Scientist: The target is alkyl hydroperoxide reductase E: MAIEVGTKAPEFELKDNHGRTVRLSDFRGEKNVVLLFYPFAFTGVCTGELRELRDNLPVFVNDDTQLLAVSNDSIHTLRVFGDQEDLEFPLLSDFWPHGEASRAYGVFDEDKGCAVRGTFVIDKDGIVRWTVVNALSDARDLGDYVKALEAL

The starting minibinder is: DNPRILEIYISIFQYQKRIIEKIKHDKADKLLKEFTDLLNKIIDFYDNGVEVEGNDELSRIVMRLDLIILKANQLLDEQ

Structure prediction before any mutation:
Amino acid sequence: MAIEVGTKAPEFELKDNHGRTVRLSDFRGEKNVVLLFYPFAFTGVCTGELRELRDNLPVFVNDDTQLLAVSNDSIHTLRVFGDQEDLEFPLLSDFWPHGEASRAYGVFDEDKGCAVRGTFVIDKDGIVRWTVVNALSDARDLGDYVKALEAL
Amino acid sequence: DNPRILEIYISIFQYQKRIIEKIKHDKADKLLKEFTDLLNKIIDFYDNGVEVEGNDELSRIVMRLDLIILKANQLLDEQ
Repeated sequence: MAIEVGTKAPEFELKDNHGRTVRLSDFRGEKNVVLLFYPFAFTGVCTGELRELRDNLPVFVNDDTQLLAVSNDSIHTLRVFGDQEDLEFPLLSDFWPHGEASRAYGVFDEDKGCAVRGTFVIDKDGIVRWTVVNALSDARDLGDYVKALEAL
Repeated sequence: DNPRILEIYISIFQYQKRIIEKIKHDKADKLLKEFTDLLNKIIDFYDNGVEVEGNDELSRIVMRLDLIILKANQLLDEQ
């Protein structure tokens, strides 16, 4: 069950698609974080969502906000995916410990061994201020992310 | 380090293999065979102390295993 608004966002320490370590606390006091979980690289719904964010990047990556995307793919897969799709925000690998971050956020599907489509807007104090969890077939609405960021 | 990284891959892919083994689908046997063959190559790397850093073959094997996991999940959705 996904964590609720008002909860302190669980800490994570994950490698991105370039092998760099990214921690949630890196952004504390500096940036709001849009944290987007998705099941697999290269799928149509996931790719479409990430392309839309890429095409509107300054809204989600600027002095006040950082976009981070998380899946259980290996960093090898995420490097190819990010390069192929020209994704200029970090793609974090929840590969090891397997699904640790997605489980902490309540968005890991134990039957499929992957994350569901969950998005969390986390303020500069590390508090979850907005969430959405959609079915695997349902793309998330970018306009809702913008409204959530504007309400901060 | 090198042996720990290979142990991690083996652990995760053995977990994923068990998920694939439970799939009731005509196409699942082919995916399981390919997955098992690739996982055995990683086990061989571990047994022979093969270097992880800069190993293009290992990287390709891991990416193929990730792809098979995706394909297996698609078969689950067809049920």

Colleague: All structures and binding effects here are computed predictions, so experiments could tell a different story.

Scientist: What happens to the binder with p.Ser59Glu/p.Met63Leu/p.Asn73His?

Colleague: Computed binding goes down, so the starting sequence remains the working design. Binder Ser59 and Met63 originally rest against target His76, while Asn73 touches target Phe40 and hydrogen-bonds to the Lys112 backbone. The mutant cannot be placed reliably on the target, leaving no new contacts to explain the loss.

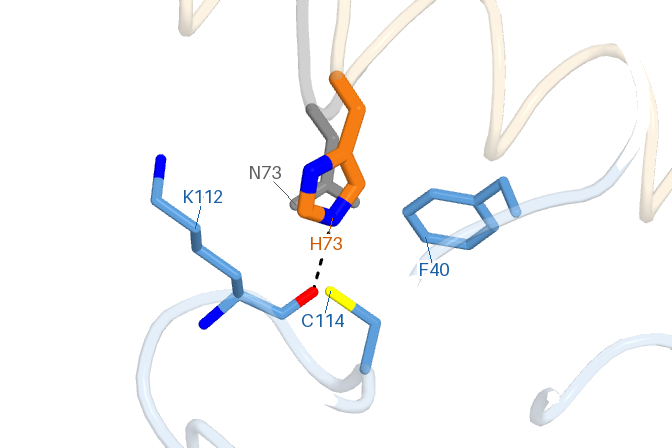
The p.Asn73His swap, with the old side chain in gray, the new one in orange, and target Phe40, Lys112 and Cys114 in blue. Here and below, any dashes link polar atoms that lie close in one sampled model; a bond that most other predictions lack is treated as absent in the text.

Scientist: What about p.Ile69Phe, in helix 3?

Colleague: That is a large predicted gain, and this mutant becomes the working design. Isoleucine touches target Phe40; phenylalanine keeps that contact and also reaches Gly113. The larger ring probably fills the space between these target loops better. The gain comes even though binder Gln16 loses its hydrogen bonds to target His98 and the Gly113 backbone.

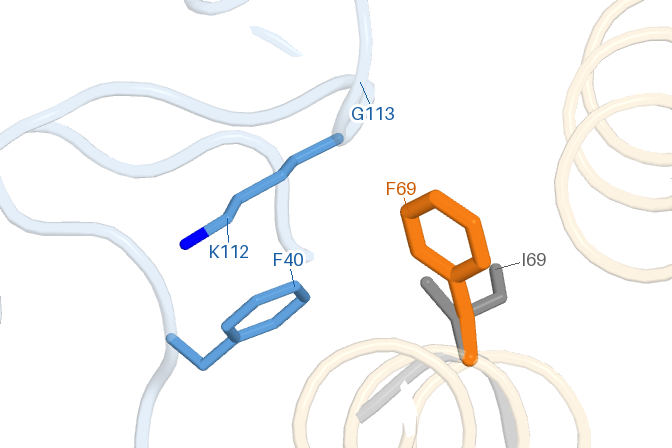
The p.Ile69Phe swap beside target Phe40, Lys112 and Gly113.

Scientist: With Phe69 in place, how does p.Asn73His fare alone?

Colleague: Computed binding drops sharply, so Asn73 stays. Histidine preserves the contact with target Phe40 and the hydrogen bond to the Lys112 backbone, and binder Tyr15 gains a bond to the target's Glu110 backbone. But the ring now leans on Lys112, which loses its salt bridge with binder Asp77. A bulkier residue here may disturb that charge pair.

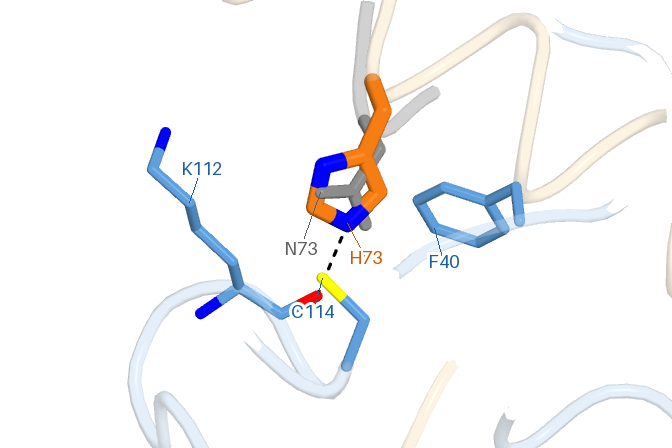
The p.Asn73His swap near target Phe40, Lys112 and Cys114.

Scientist: And p.Ile19Gln, in helix 1?

Colleague: A large predicted loss, and the swap is dropped. Isoleucine only grazes the target loop from Glu110 to Gly113, and glutamine brushes just Glu110 and Asp111. A nonpolar side chain may help seat that loop, but such faint contacts don't explain the size of the effect.

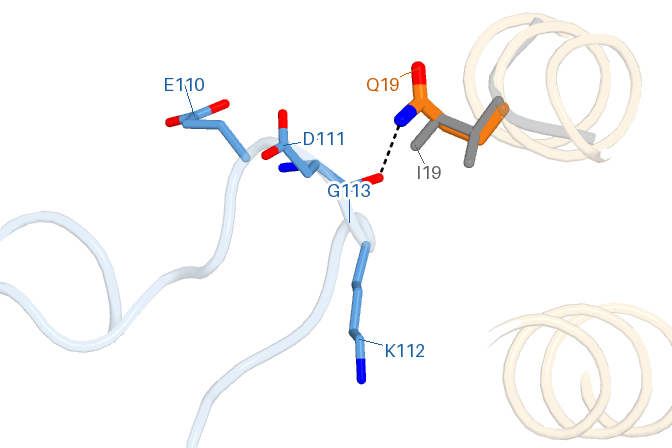
The p.Ile19Gln swap alongside target Glu110, Asp111, Lys112 and Gly113.

Scientist: What does p.Ile12Thr do in the same helix?

Colleague: Computed binding goes up, and Thr12 joins the working design. Isoleucine lies against target Phe95, Trp96 and His98. Threonine gives up Trp96 but adds a hydrogen bond to the Phe95 backbone. It is branched like isoleucine, so it plausibly retains enough packing while its hydroxyl satisfies a polar group. Nearby, binder Arg4 meets target Trp96, binder Ile8 meets Phe95, and binder Tyr15 hydrogen-bonds to target Arg103.

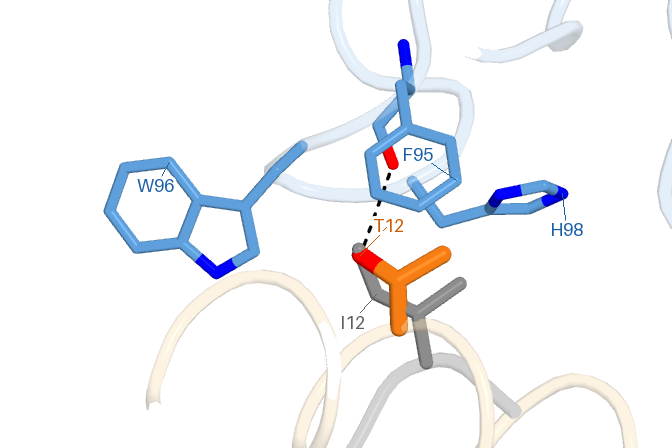
The p.Ile12Thr swap with target Phe95, Trp96 and His98.

Scientist: How does p.Phe69Leu/p.Leu70Phe/p.Leu76Arg compare?

Colleague: It brings a large predicted loss, and none of it is kept. Leu69 touches target Phe40 but misses Gly113, while Phe70 meets target Phe40 and Thr43 just as leucine does. Arg76 bonds to the target's Asp111 backbone, but replaces leucine's packing against Lys112 with a nearby positive charge. Binder Thr12 also loses its hydrogen bond. Charge repulsion and the missing ring at 69 are both plausible causes, though neither is isolated.

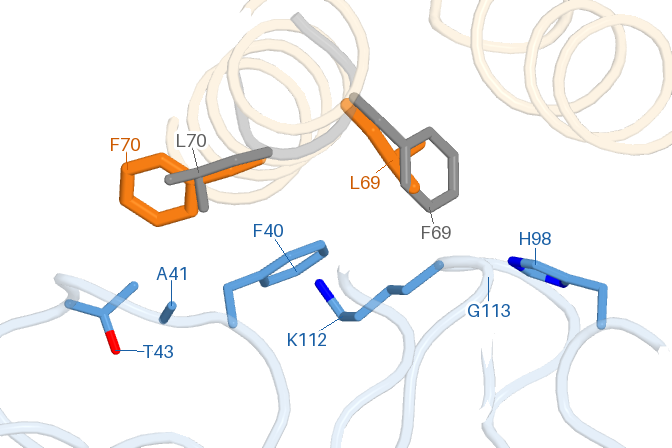
The p.Phe69Leu/p.Leu70Phe swaps among target Phe40, Thr43, Lys112 and Gly113.

Scientist: What comes of p.Asp66His/p.Phe69Trp/p.Asp77Glu?

Colleague: Computed binding falls steeply, and the working design stands. In it, binder Asp66 hydrogen-bonds to target Ser74 and Thr77, Phe69 fits against target Phe40 and Gly113, and Asp77 pairs with target Lys112. Every replacement is larger, so crowding is possible, but the mutant's modelled placement is too uncertain to say.

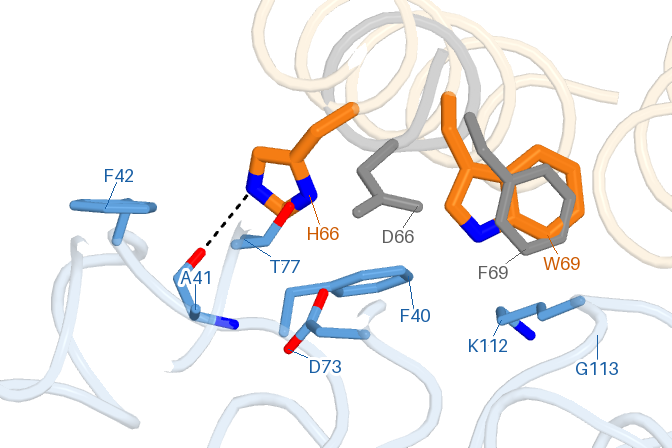
The p.Asp66His/p.Phe69Trp swaps with target Phe40, Asp73, Thr77 and Gly113.

Scientist: And p.Tyr15Glu/p.Ser59Thr/p.Asp77Asn?

Colleague: The predicted loss is large, so these swaps are set aside. Glu15 replaces tyrosine's hydrogen bond to target Arg103 with a salt bridge and bonds to His98, while Thr59 touches target His76 as serine does. Asn77 reduces the salt bridge with target Lys112 to a neutral hydrogen bond. That bridge also disappears with p.Asn73His, which makes it a suspect, although the swaps here cannot be separated.

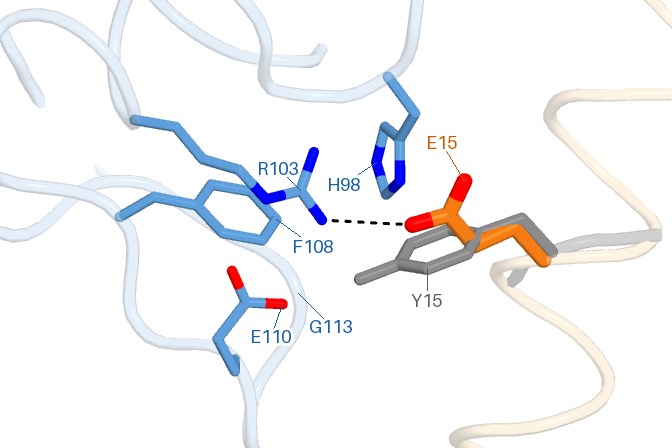
The p.Tyr15Glu swap near target His98, Arg103 and Phe108.

Scientist: What is the effect of p.Leu70Ser?

Colleague: Computed binding is about level, and Leu70 stays. Leucine touches target Phe40 and Thr43, whereas serine reaches only Phe40. The hydrogen bonds from binder Thr12 and Tyr15 vanish too. This suggests that bulk at 70 is dispensable, and it cautions against crediting threonine's benefit at 12 entirely to its hydrogen bond.

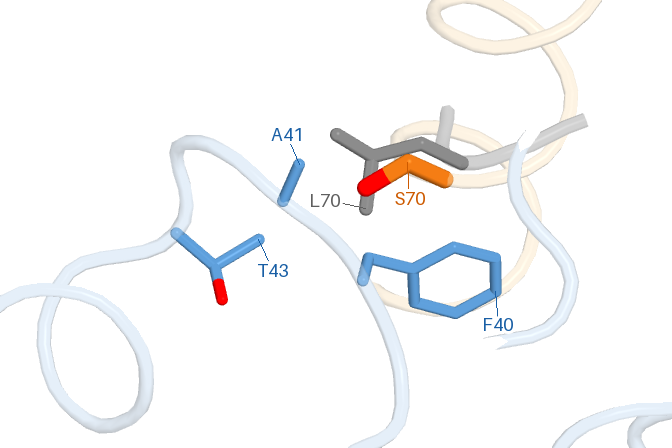
The p.Leu70Ser swap beside target Phe40, Ala41 and Thr43.

Scientist: How about p.Phe13Val?

Colleague: There is little predicted change, so the working design keeps Phe13. Its ring rests on target Phe95, while valine makes no lasting contact with the target. Binder Ile8 also leaves Phe95, and binder Ser59 gains a hydrogen bond to target His76. Either the ring adds little or that new bond compensates.

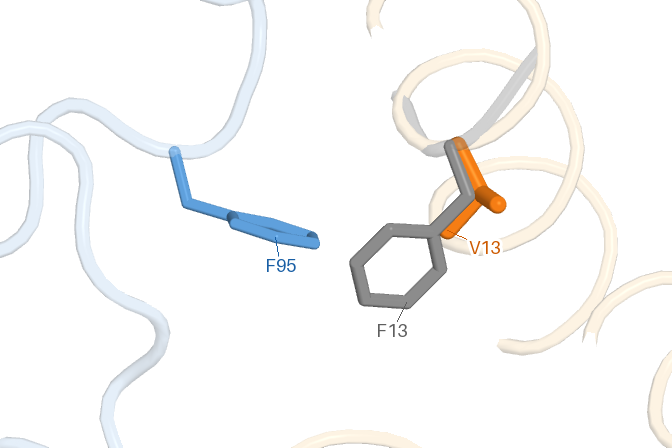
The p.Phe13Val swap next to target Phe95.

Scientist: What happens with p.Ile8Glu/p.Leu58Phe/p.Met63Ile?

Colleague: This mutant shows a predicted gain and becomes the working design. In helix 1, Glu8 keeps isoleucine's contact with target Trp96 but not Phe95. In helix 3, Phe58 reaches target His76, where leucine has no consistent contact, and Ile63 holds His76 while releasing Thr77. Binder Tyr9 now also lies against His76, binder Ser59 hydrogen-bonds to it, and binder Leu67 meets target Phe42. A snugger enclosure of His76 may be the reason, but no single swap can take the credit.

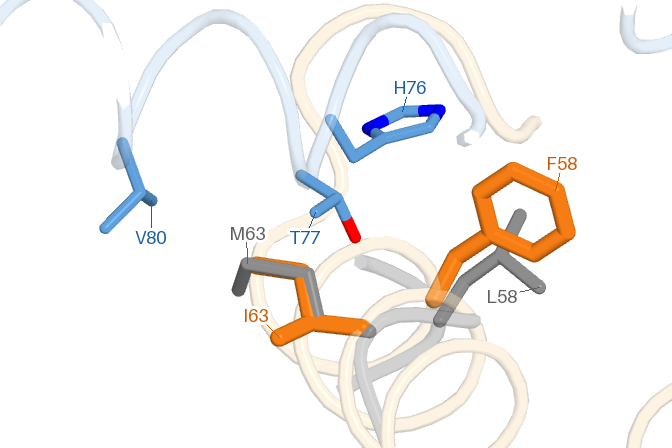
The p.Leu58Phe/p.Met63Ile swaps with target His76, Thr77 and Val80.

Scientist: From there, what does p.Arg4Glu/p.Gln14Glu/p.Gln16Arg do?

Colleague: Computed binding hardly moves, and nothing is carried forward. Arg4 only skims target Trp96 and Glu4 loses that touch, while position 14 stays off the interface either way. Arg16 trades glutamine's contact with target His98 for Phe95 and a hydrogen bond to the Asn72 backbone, possibly an even exchange.

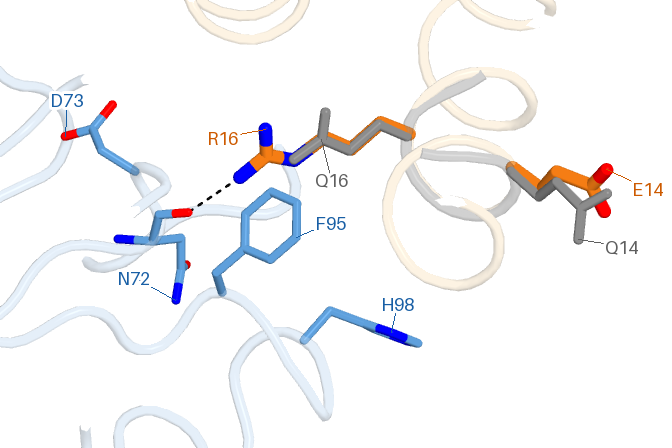
The p.Gln14Glu/p.Gln16Arg swaps with target Asn72, Phe95 and His98.

Scientist: And p.Tyr9Thr?

Colleague: It is roughly neutral in the predictions, so Tyr9 remains. Tyrosine touches target His76 and Phe95 and hydrogen-bonds to His76; threonine retains only Phe95. Perhaps helix 3 already surrounds His76 well enough to make tyrosine's reach unnecessary.

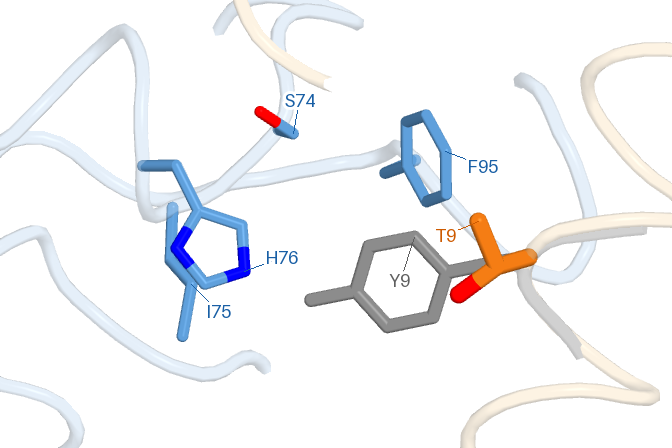
The p.Tyr9Thr swap near target Ser74, His76 and Phe95.

Scientist: How does p.Asp66Thr fare?

Colleague: Computed binding goes down, and Asp66 is retained. Aspartate hydrogen-bonds to the backbone and side chain of target Ser74, and to Thr77. Threonine holds on to Thr77 alone. A carboxylate can accept hydrogen bonds from several directions, and a lone hydroxyl probably cannot span the same partners.

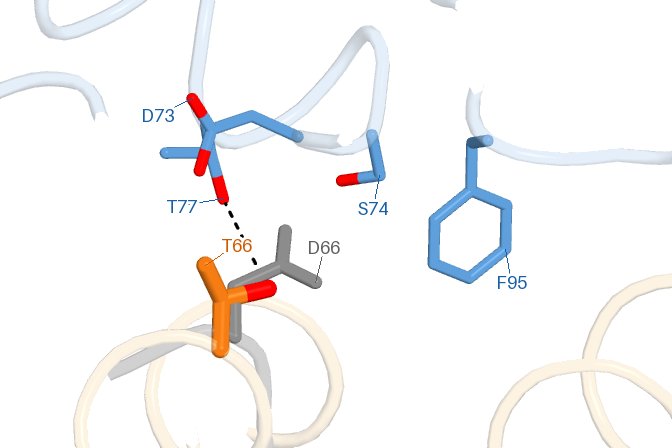
The p.Asp66Thr swap beside target Asp73, Ser74 and Thr77.

Scientist: What about p.Gln16Glu?

Colleague: Predicted binding is essentially unchanged, and Gln16 stays. The two side chains have similar shapes, and both lie against target His98. Since the mutant containing Arg16 is also level, charge seems to matter little at this position.

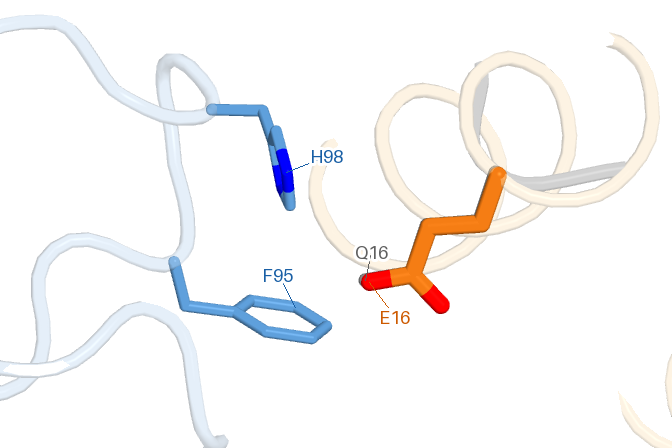
The p.Gln16Glu swap with target Phe95 and His98.

Scientist: What does p.Tyr15Phe do?

Colleague: It gives neither a clear predicted gain nor a loss, so tyrosine is kept. Phenylalanine still touches target His98 and Phe108, but lacks tyrosine's hydrogen bond to Arg103 and its contact with Gly113. The hydroxyl appears to add little, perhaps because water can serve the arginine about as well.

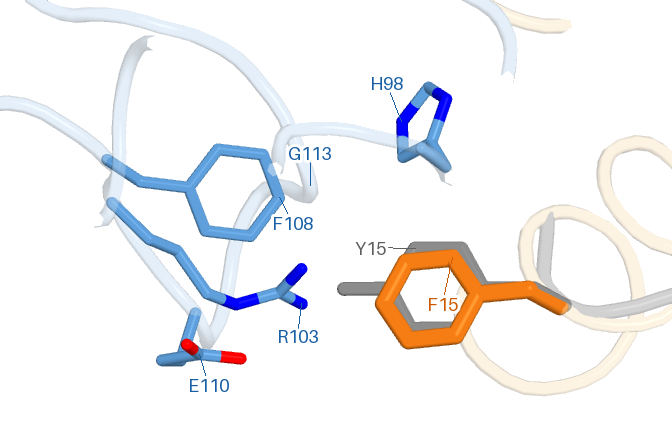
The p.Tyr15Phe swap among target His98, Arg103, Phe108 and Gly113.

Scientist: And p.Thr12Tyr/p.Tyr15His/p.Asp66Gln?

Colleague: Computed binding goes far down, leaving the working design as it is. Tyr12 bonds to the target backbone at Asn72 instead of Phe95. His15 bonds to target His98 but gives up Arg103, Phe108 and Gly113, while Gln66 preserves aspartate's bonds to target Ser74 and Thr77. Binder Phe13 and Gln16 lose their contacts, hinting that bulky Tyr12 displaces its neighbors, though any of the swaps could contribute.

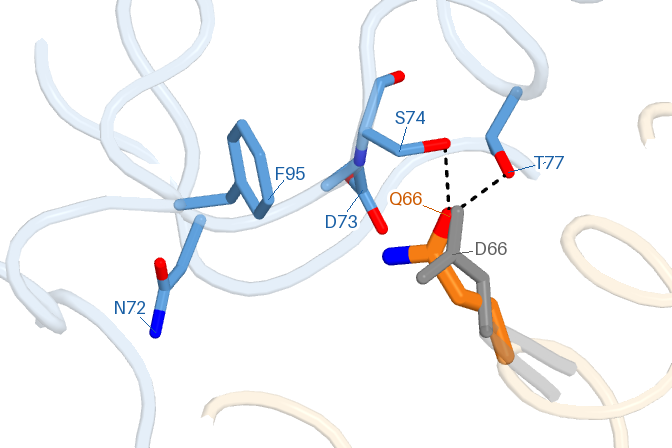
The p.Asp66Gln swap near target Asp73, Ser74 and Thr77.

Scientist: How does p.Tyr15Met compare?

Colleague: Computed binding holds about steady, and the swap is not adopted. Methionine keeps the contact with target His98 and loses those with Arg103, Phe108 and Gly113. A nonpolar surface against His98 may be all this position needs.

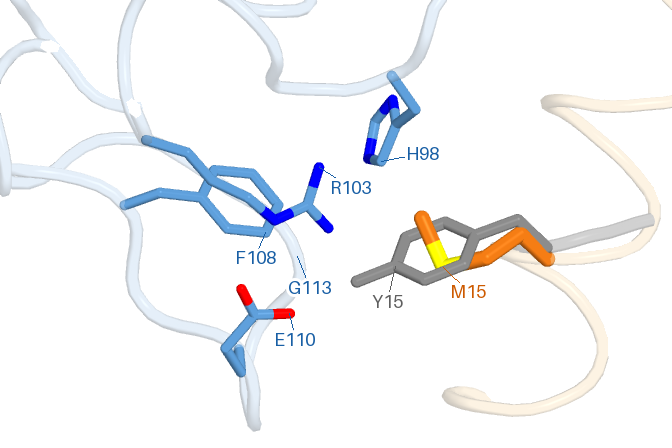
The p.Tyr15Met swap beside target His98, Arg103 and Phe108.

Scientist: Which design ranks best overall?

Colleague: The one carrying p.Ile8Glu/p.Ile12Thr/p.Leu58Phe/p.Met63Ile/p.Ile69Phe, which has a confidently modelled interface and a large predicted gain over the start. Its sequence is: DNPRILEEYISTFQYQKRIIEKIKHDKADKLLKEFTDLLNKIIDFYDNGVEVEGNDEFSRIVIRLDLIFLKANQLLDEQ

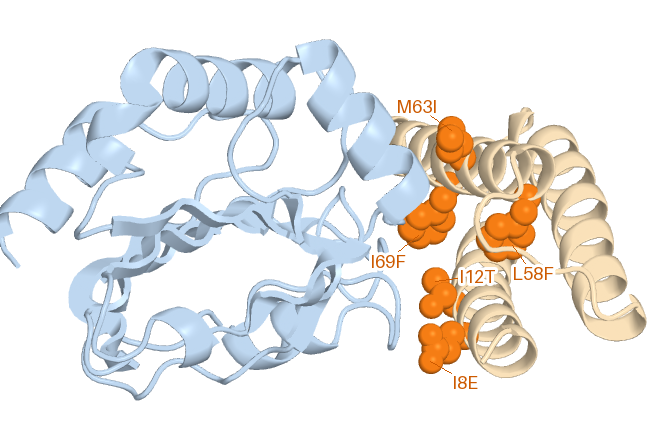
The whole final complex, with the target in pale blue, the binder in pale orange, and side chains that differ from the start as orange spheres.

Scientist: So what does this target want from a binder?

Colleague: On helix 3, the predictions favor phenylalanine at 69 against target Phe40 and Gly113, aspartate at 66 bonding to target Ser74 and Thr77, and a compact asparagine at 73 against the target's Lys112 backbone. Binder Leu76 and Asp77 beside that lysine, and Phe58 and Ile63 around target His76, also look favorable, though the evidence comes from combined swaps.

On helix 1, they favor a small, polar threonine at 12 beside target Phe95 and His98, and a nonpolar isoleucine at 19. Position 15 accepts tyrosine, phenylalanine or methionine, and binder positions 9, 13, 16 and 70 tolerate the single swaps tried despite touching the target.

The predictions argue against glutamine at 19, threonine at 66 and histidine at 73. More tentatively, they favor avoiding a bulky residue at 12, a positive charge beside target Lys112, and anything that breaks that lysine's salt bridge with binder Asp77.